# A nanobody against a Bdellovibrio EF-hand protein

The surface covered by this nanobody was a patch of helices and adjoining loops, where polar and acidic side chains mixed with hydrophobic ones. It belonged to an EF-hand domain-containing protein from an unclassified Bdellovibrio, possibly just one domain of that protein. All structures and changes in binding described here were computed, not measured.

Target sequence: MKYFLNLLGLLVIAGCSTKPPSDRYVINSIKAADLDNSKSISRQEFKMYFQNRYAQIDAGDSGRLPAKRLCPAIFADRICEGADLNKDGYITIDELYSRLDVEFARVSAGKKDELTYKEFHQALLP

Starting binder: DVQLQASGGGSVQAGGSLRLSCVASQNIFENSSVGWYRQVPGSQRERVALIVPGQIEYAGSVEGRFTISRDNAKNSIYLQMNNLKPEDSAVYYCRAIQRRYYWGQGTQVTVSS

Predicted starting complex, target first:
């Protein structure tokens, strides 16, 4: 039984919605993103990381994935919020890609082209 | 625009080997998701092998027999296919990703029993 009712009278879905990634996931994601092991993640590395994760999920080569499947699977809910411009519930690779500079700017606080590991971790949080 | 040229297909008896090549017109494979896919007429295209930074994945049906590799200096990826089986017969396509998917035109592999 994944659901239960609380005293507010609404169905509360325990263990659902956007949860932060595990520490192991974050560590592995940083290793995958920091290609040159420079202890920072460049704008290019950031964009490549999410693009590559999209490609991994898209085993059927559709180039178009349901947002409800994609975004939680790669912890990209904040990136995805503005990505589905036509509101059809799907995100194309180019829609995701176009959002990556916006998210990079947000987590870098407008810095140039590098993220700290802490800032990269922020992009994975809901 | 990026163009991918796949080659190296052909006919081989079961148990044989082939090496597929895919050359890109620009430097698109470095640090990208790159892969090989195959399609039998009337079926959906299936992923055979994928390189992402730090990881290589294979379809279970080819693991241990196929090896994907990348040569960034030649703008090329390869698929070494050993111990080929008749069920490996398909058109094989290379793919790269940069803002969108780029596909090669395909190369036919035919394995006879």
């Amino acid at each position: 039984m994944k659901y239960f009712l609380n005293l507010l009278g609404l169905l509360v879905i325990a263990g659902c919605s956007t949860k932060p990634p595990s520490d192991r996931y974050v560590i592995n994601s940083i290793k995958a993103a920091d290609l040159d092991n420079s202890k920072s993640i460049s704008r290019q590395e950031f964009k490549m990381y999410f693009q590559n994760r999209y490609a991994q999920i898209d085993a059927g080569d559709s180039g178009r994935l349901p947002a409800k499947r994609l975004c939680p699977a790669i912890f990209a809910d904040r990136i995805c919020e503005g990505a589905d411009l036509n509101k059809d519930g799907y995100i194309t690779i180019d829609e995701l890609y176009s959002r990556l500079d916006v998210e990079f700017a947000r987590v870098s606080a407008g810095k140039k082209d590098e993220l700290t590991y802490k800032e990269f971790h922020q992009a994975l949080l809901p | 625009d990026v163009q991918l040229q796949a080659s190296g297909g052909g006919s081989v008896q079961a148990g044989g080997s082939l090496r597929l090549s895919c050359v890109a017109s620009q430097n698109i494979f470095e640090n990208s998701s790159v892969g090989w896919y195959r399609q039998v007429p009337g079926s959906q295209r299936e992923r055979v092998a994928l390189i992402v930074p730090g990881q290589i994945e294979y379809a279970g049906s080819v693991e241990g027999r196929f090896t994907i590799s990348r040569d960034n200096a030649k703008n090329s990826i390869y698929l070494q296919m050993n111990n080929l089986k008749p069920e490996d017969s398909a058109v094989y396509y290379c793919r790269a990703i940069q803002r969108r998917y780029y596909w090669g035109q395909g190369t036919q592999v035919t394995v006879s029993s």

Numbering runs sequentially along each chain, not by an antibody scheme. At the start, the binder's CDR1 and CDR2 loops lay against target L35, N52 and Q56. CDR3 reached from target Q51 to I93, Y97 and the loop around D61, which the binder's framework also touched. Every change was made in the binder, on the best design so far, called the template.

## The three loops and the central helix

The first design modeled S33N, V52L, P53G and Q98S, which appeared to enhance binding. Binder S98 gained a backbone hydrogen bond to target Q51, and framework Y37 gained a hydrogen bond to target D61. However, binder N33 lost its predecessor's backbone bond to target N52, while L52 and G53 merely grazed the surface. These mixed effects singled out no one change, and all four entered the template.

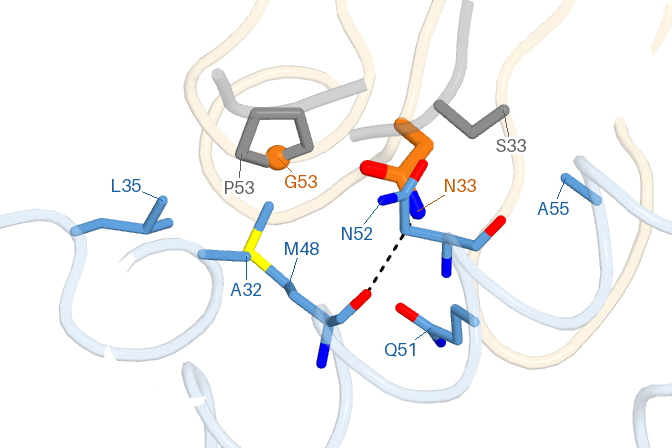
S33N and P53G near target L35, Q51 and N52, with old side chains gray, new ones orange and target residues blue. These views use one predicted model apiece and draw its polar contacts as dashes; the text follows the consensus of the predictions, so the two can differ.

For G53S, R100W and Y101I, the prediction was a large setback. Binder G53 and R100 had made only glancing contact, whereas Y101 had hydrogen-bonded to target D58 and packed against the D61 loop and I93. Isoleucine has neither ring nor hydroxyl, making it a plausible culprit, but no reliable pose emerged to check this. The template stayed.

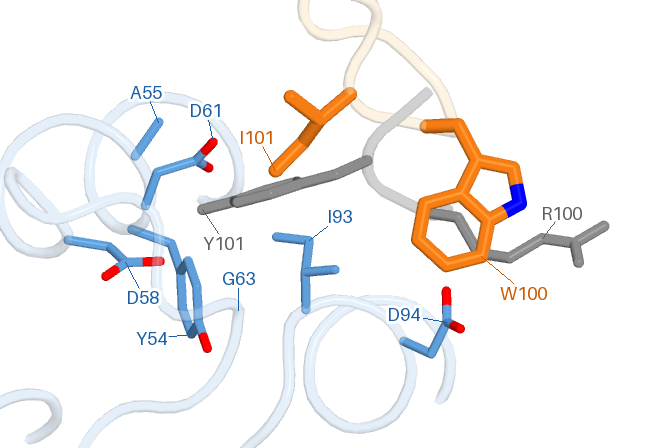
Y101I and R100W with target D58, D61, I93 and D94.

Carrying N33P, G53A and S98G, the binder was predicted to outperform the template. Its P33 packed against target Q51 as well as N52, and A53 gained packing and a backbone hydrogen bond with target N52. Binder G98 kept the bond to target Q51, which needed no side chain. A closer fit to this helix may explain the gain, and all three were carried forward.

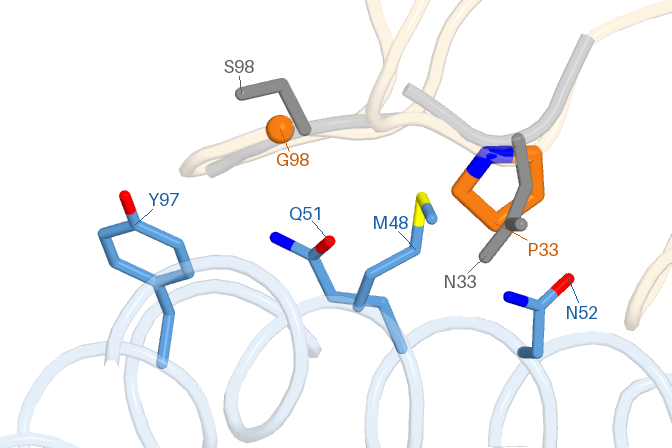
N33P and S98G with target M48, Q51, N52 and Y97.

## CDR2 and the acidic loop

Modeling L52S, R95K and Y101N suggested severely impaired binding. Binder L52 had only brushed the target, but R95 had formed a salt bridge with target D61. Lysine keeps that charge with less reach and fewer hydrogen-bond donors, and asparagine cannot cover the area of the binder's Y101 ring. Either could have mattered, though the model gave no dependable pose. None was kept.

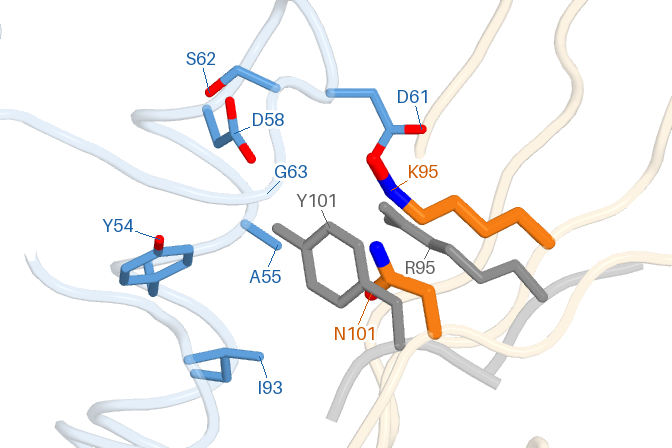
Y101N and R95K with target Y54, D58, D61 and I93.

The computed verdict on L52F and R95T was another large setback, without a trustworthy pose. Threonine removed the binder's positive charge opposite target D61, while phenylalanine added bulk near target N52, A55 and Q56. Both designs replacing binder R95 had fared badly, but both also altered position 52, so the cause remained open. The template was unchanged.

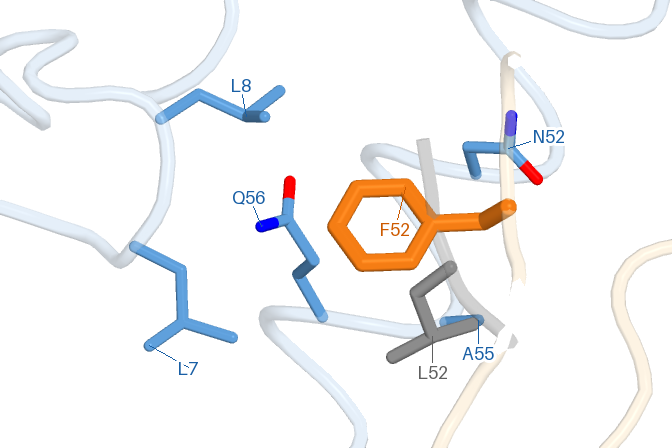
L52F with target N52, A55 and Q56.

## CDR1 and CDR2 around target Q44 and L35

With N31H and I51H, the binder matched the template in predicted binding. Its H31 added a hydrogen bond to target Q44, while position 51 made no lasting contact before or after. Binder P33 and A53 gained packing on target M48, but A53 lost its backbone bond to target N52. The gains and losses may have cancelled, and neither change was adopted.

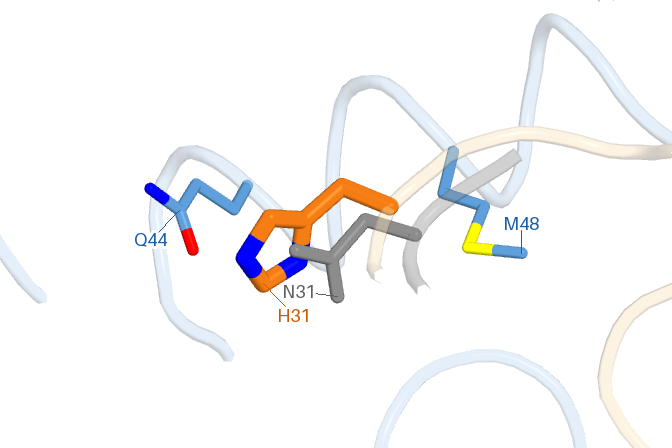
N31H with target Q44 and M48.

The next model contained N31L and Y101F, which appeared to impair binding. Binder L31 touched target M48 as well as Q44. Binder F101 kept much of tyrosine's packing but lost contact with target Y54 and D58, including the hydrogen bond. This suggested that the hydroxyl mattered, although leucine beside a polar glutamine could share the blame. Both were discarded.

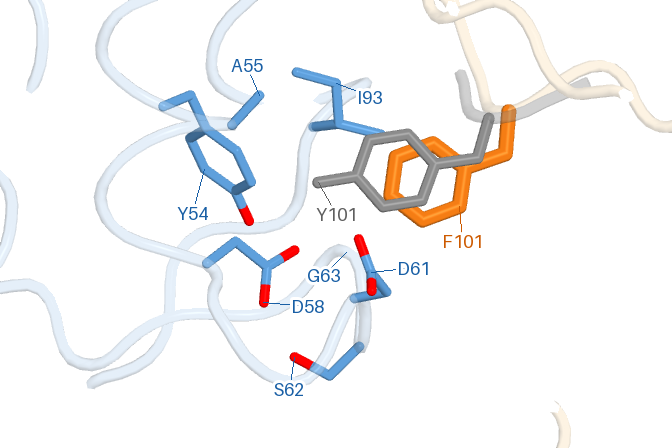
Y101F with target Y54, D58, D61 and I93.

Taken together, A53G, G54L, Q55K and R100G were predicted to be neutral. Binder G53 gave up alanine's packing and backbone bond with target N52, while L54 made a new hydrophobic contact with target L35. Binder position 55 still had no stable contact, and position 100 still just skimmed target I93. The template was retained.

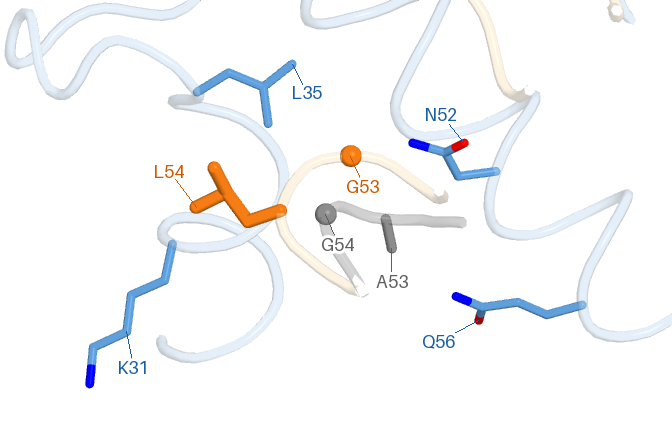
A53G and G54L with target K31, L35, N52 and Q56.

Bearing only A53G and G54L, the binder surpassed the template in predicted binding and replaced it. The trade was the same: less contact with target N52, and binder L54 against target L35. Pairing two leucines can shield greasy surface from water, a plausible source of the gain. By comparison, Q55K, R100G or their combination had apparently offset this benefit in the previous design.

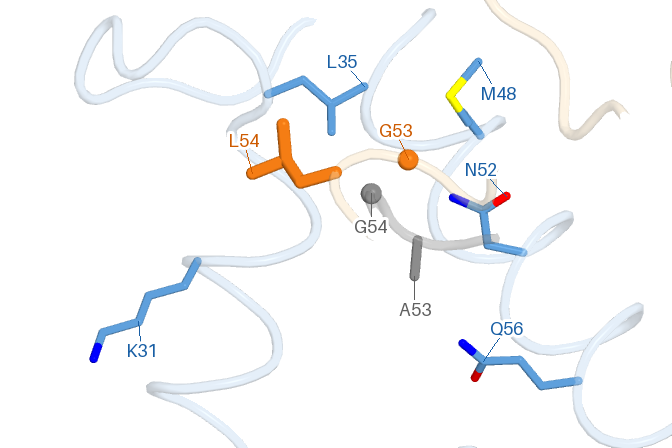
A53G and G54L with target L35, M48 and N52.

When N31L and S32V were modeled, binding appeared weaker. Binder L31 packed on target Q44 as asparagine had, and V32 brushed target Q51 in addition to M48. These contacts did not explain the decline, though N31L had now featured in two setbacks. Neither change was retained.

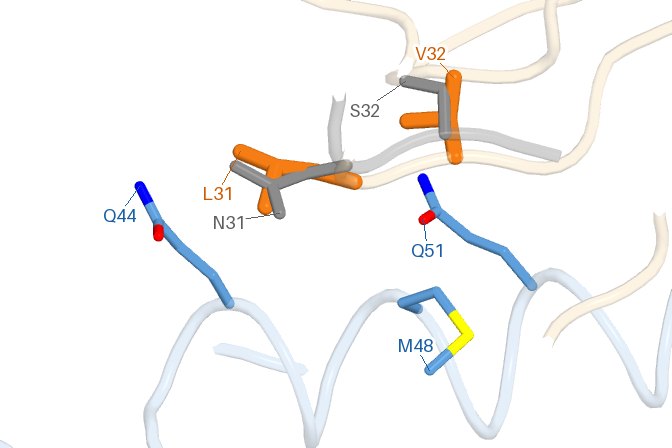
N31L and S32V with target Q44, M48 and Q51.

## The loops flanking target Q51

The forecast for P33S, G98Q and Y101N was a large setback, with no credible pose. Binder P33 and G98 had met target Q51 through packing and a backbone bond, respectively. The starting binder had accommodated both S33 and Q98, which cast more suspicion on losing its Y101 ring from the target's D58–G63 loop. The template stood.

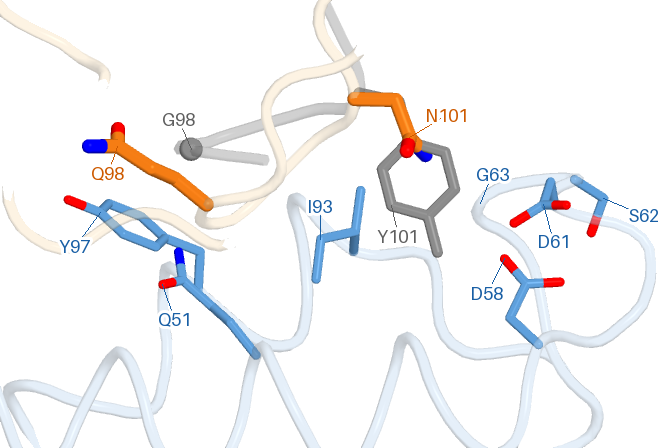
Y101N and G98Q laid onto the template's pose, with target Q51, D58, D61 and Y97.

A binder carrying N31T and G53A fell short of the template in predicted binding and was dropped. Its T31 still packed on target Q44. Its A53 grazed target A32, L35, M48 and N52 without recovering the earlier backbone bond. Alanine had once been part of an improvement, so its value may have depended on its neighbors, or threonine may have been responsible.

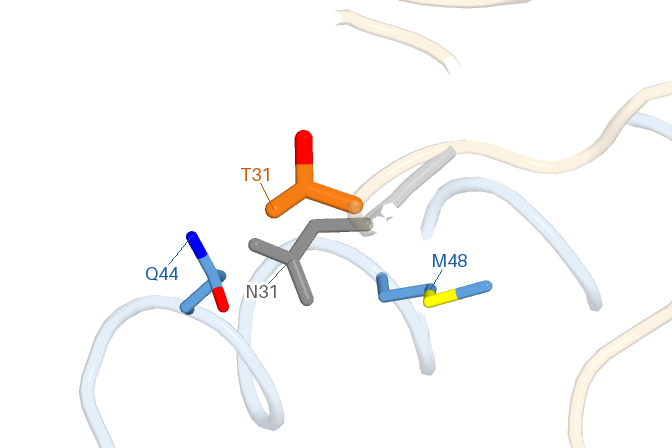
N31T with target Q44 and M48.

Modeled next were L52V and Q55K, which appeared to strengthen binding. Binder position 52 switched its packing from target Q56 to L35. Binder K55, where glutamine had made no stable contact, also packed on target L35 and hydrogen-bonded to the backbone of target K31. Lysine suits such a role, with a long hydrocarbon stem and a hydrogen-bonding tip. Binder L54 now met target D36, while Y37 lost target D61. Since K55 had made no lasting contact alongside L52, the two changes may have cooperated. Both joined the template.

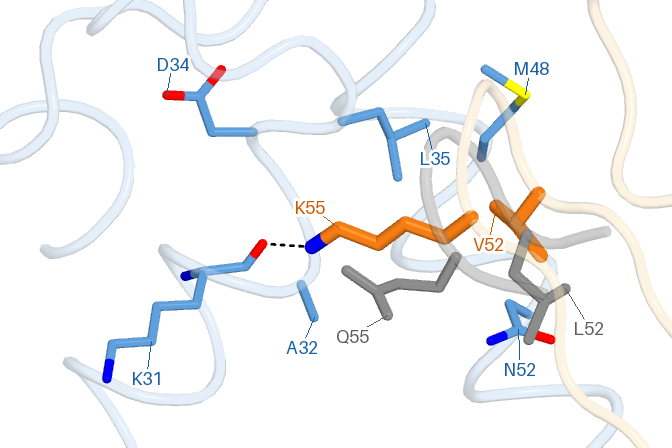
L52V and Q55K with target K31, D34 and L35, the old binder laid onto the new pose.

For P33H, G98I and Y101L, the computed result was a large setback. The first two added bulk where small binder residues had met target Q51. The third removed the binder's aromatic ring and its hydrogen bond to target D58. Lacking a reliable pose, these explanations could not be separated, and the template remained.

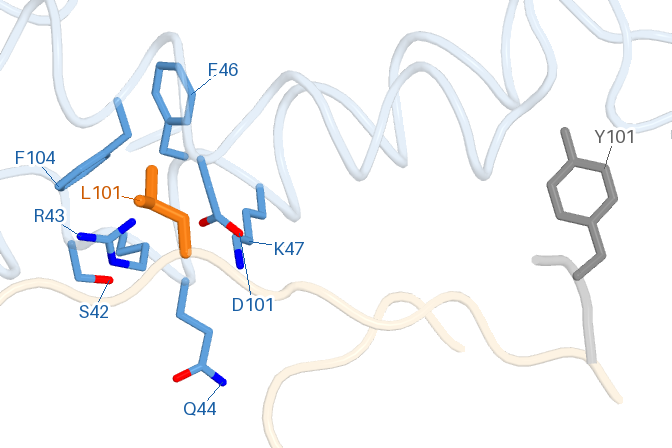
Y101L laid onto the template's pose, with target R43, Q44, F46 and K47.

## CDR3 and the helix bearing target D94

With E30F, S32V, L54F and R99V, the binder was predicted to fall far behind the template, and no convincing pose was found. Binder E30 and S32 had made little or no contact, and L54 had packed on target D36. Binder R99 had offered more: a salt bridge and a backbone hydrogen bond with target D94, plus packing on target Y97. Short, uncharged valine could not form that bridge, one possible cause. All four were rejected.

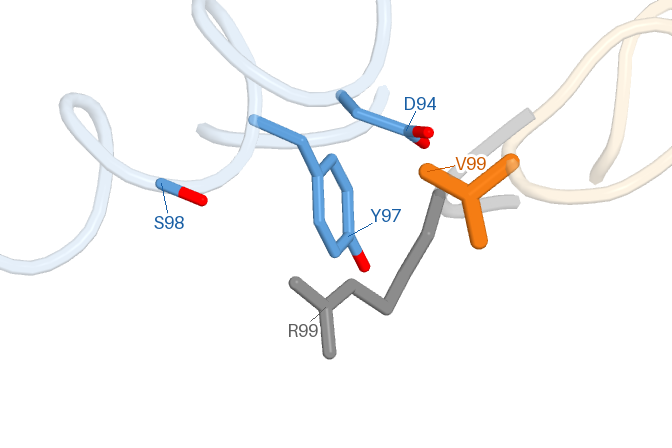
R99V with target D94, Y97 and S98.

In the model, S32G, L50I and R99Q appeared to impair binding. Binder Q99 preserved the backbone bond to target D94 and the packing on target Y97 but lost the salt bridge, hinting that the charge mattered. Binder G32 touched only lightly, and I50 lost leucine's faint contact. The pose also shifted, moving binder N31 off target Q44 and V52 off target L35, so the cause was uncertain. The template was kept.

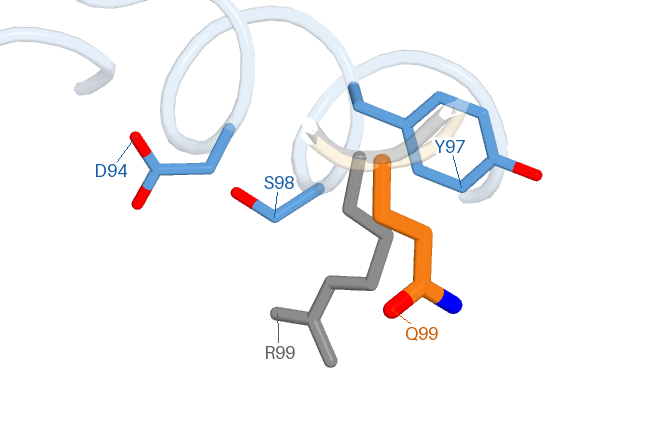
R99Q with target D94, Y97 and S98.

The predicted outcome of P33V, G53W and R99M was a large setback. Valine replaced the binder's rigid proline against target M48 and Q51, and tryptophan demanded room near target L35 and M48. Methionine resembled arginine's stem but lacked its charge for target D94. No dependable pose distinguished these possibilities, and none of the changes was adopted.

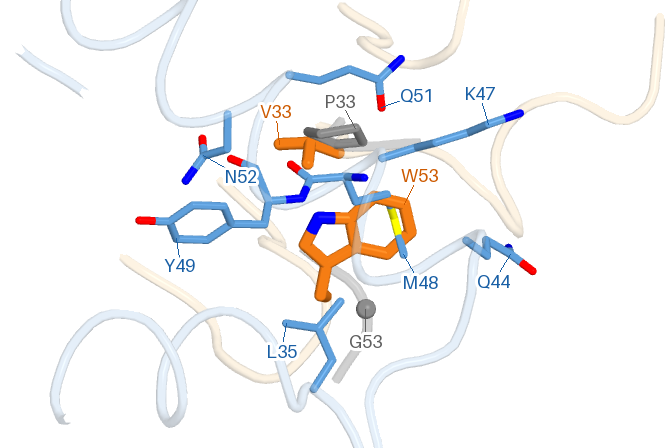
G53W and P33V laid onto the template's pose, with target L35, M48, Q51 and N52.

## The whole interface

The best design was the template formed by L52V and Q55K. It differed from the start by S33P, P53G, G54L, Q55K and Q98G, with position 52 restored to valine. Its predicted binding was far better than the starting binder's, and its modeled interface was moderately confident.

Final binder: DVQLQASGGGSVQAGGSLRLSCVASQNIFENSPVGWYRQVPGSQRERVALIVGLKIEYAGSVEGRFTISRDNAKNSIYLQMNNLKPEDSAVYYCRAIGRRYYWGQGTQVTVSS

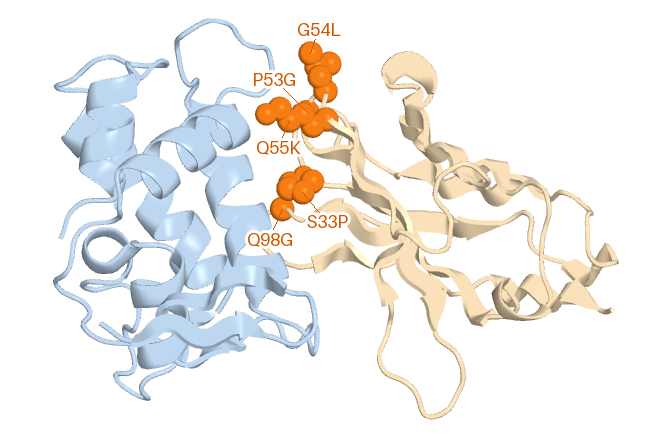
The final complex, with the target pale blue, the binder pale orange and side chains that differ from the start as orange spheres.

Because changes always came in groups, the lessons for individual positions were inferences. The predictions favored a binder that met the target's aspartates with arginines, R45 and R95 at target D61 and R99 at target D94. They also favored tyrosine at binder 101, its ring against the target's D61 loop and its hydroxyl available to target D58. Every design that replaced binder R95, R99 or Y101 fared worse.

Along the central helix, the predictions favored compact binder residues, P33 against target M48 and Q51 and G98 bonding to Q51 through its backbone, with I97 packing on target Q51 and I93. Near target L35, they favored glycine at binder 53 and the aliphatic surfaces of V52, L54 and K55, with the lysine also reaching the backbone of target K31. A polar asparagine or histidine at binder 31 suited target Q44. The choices to avoid were bulky aromatics at binder 52 to 54, leucine at 31, and any loss of the tyrosine or arginines facing the target's acidic residues.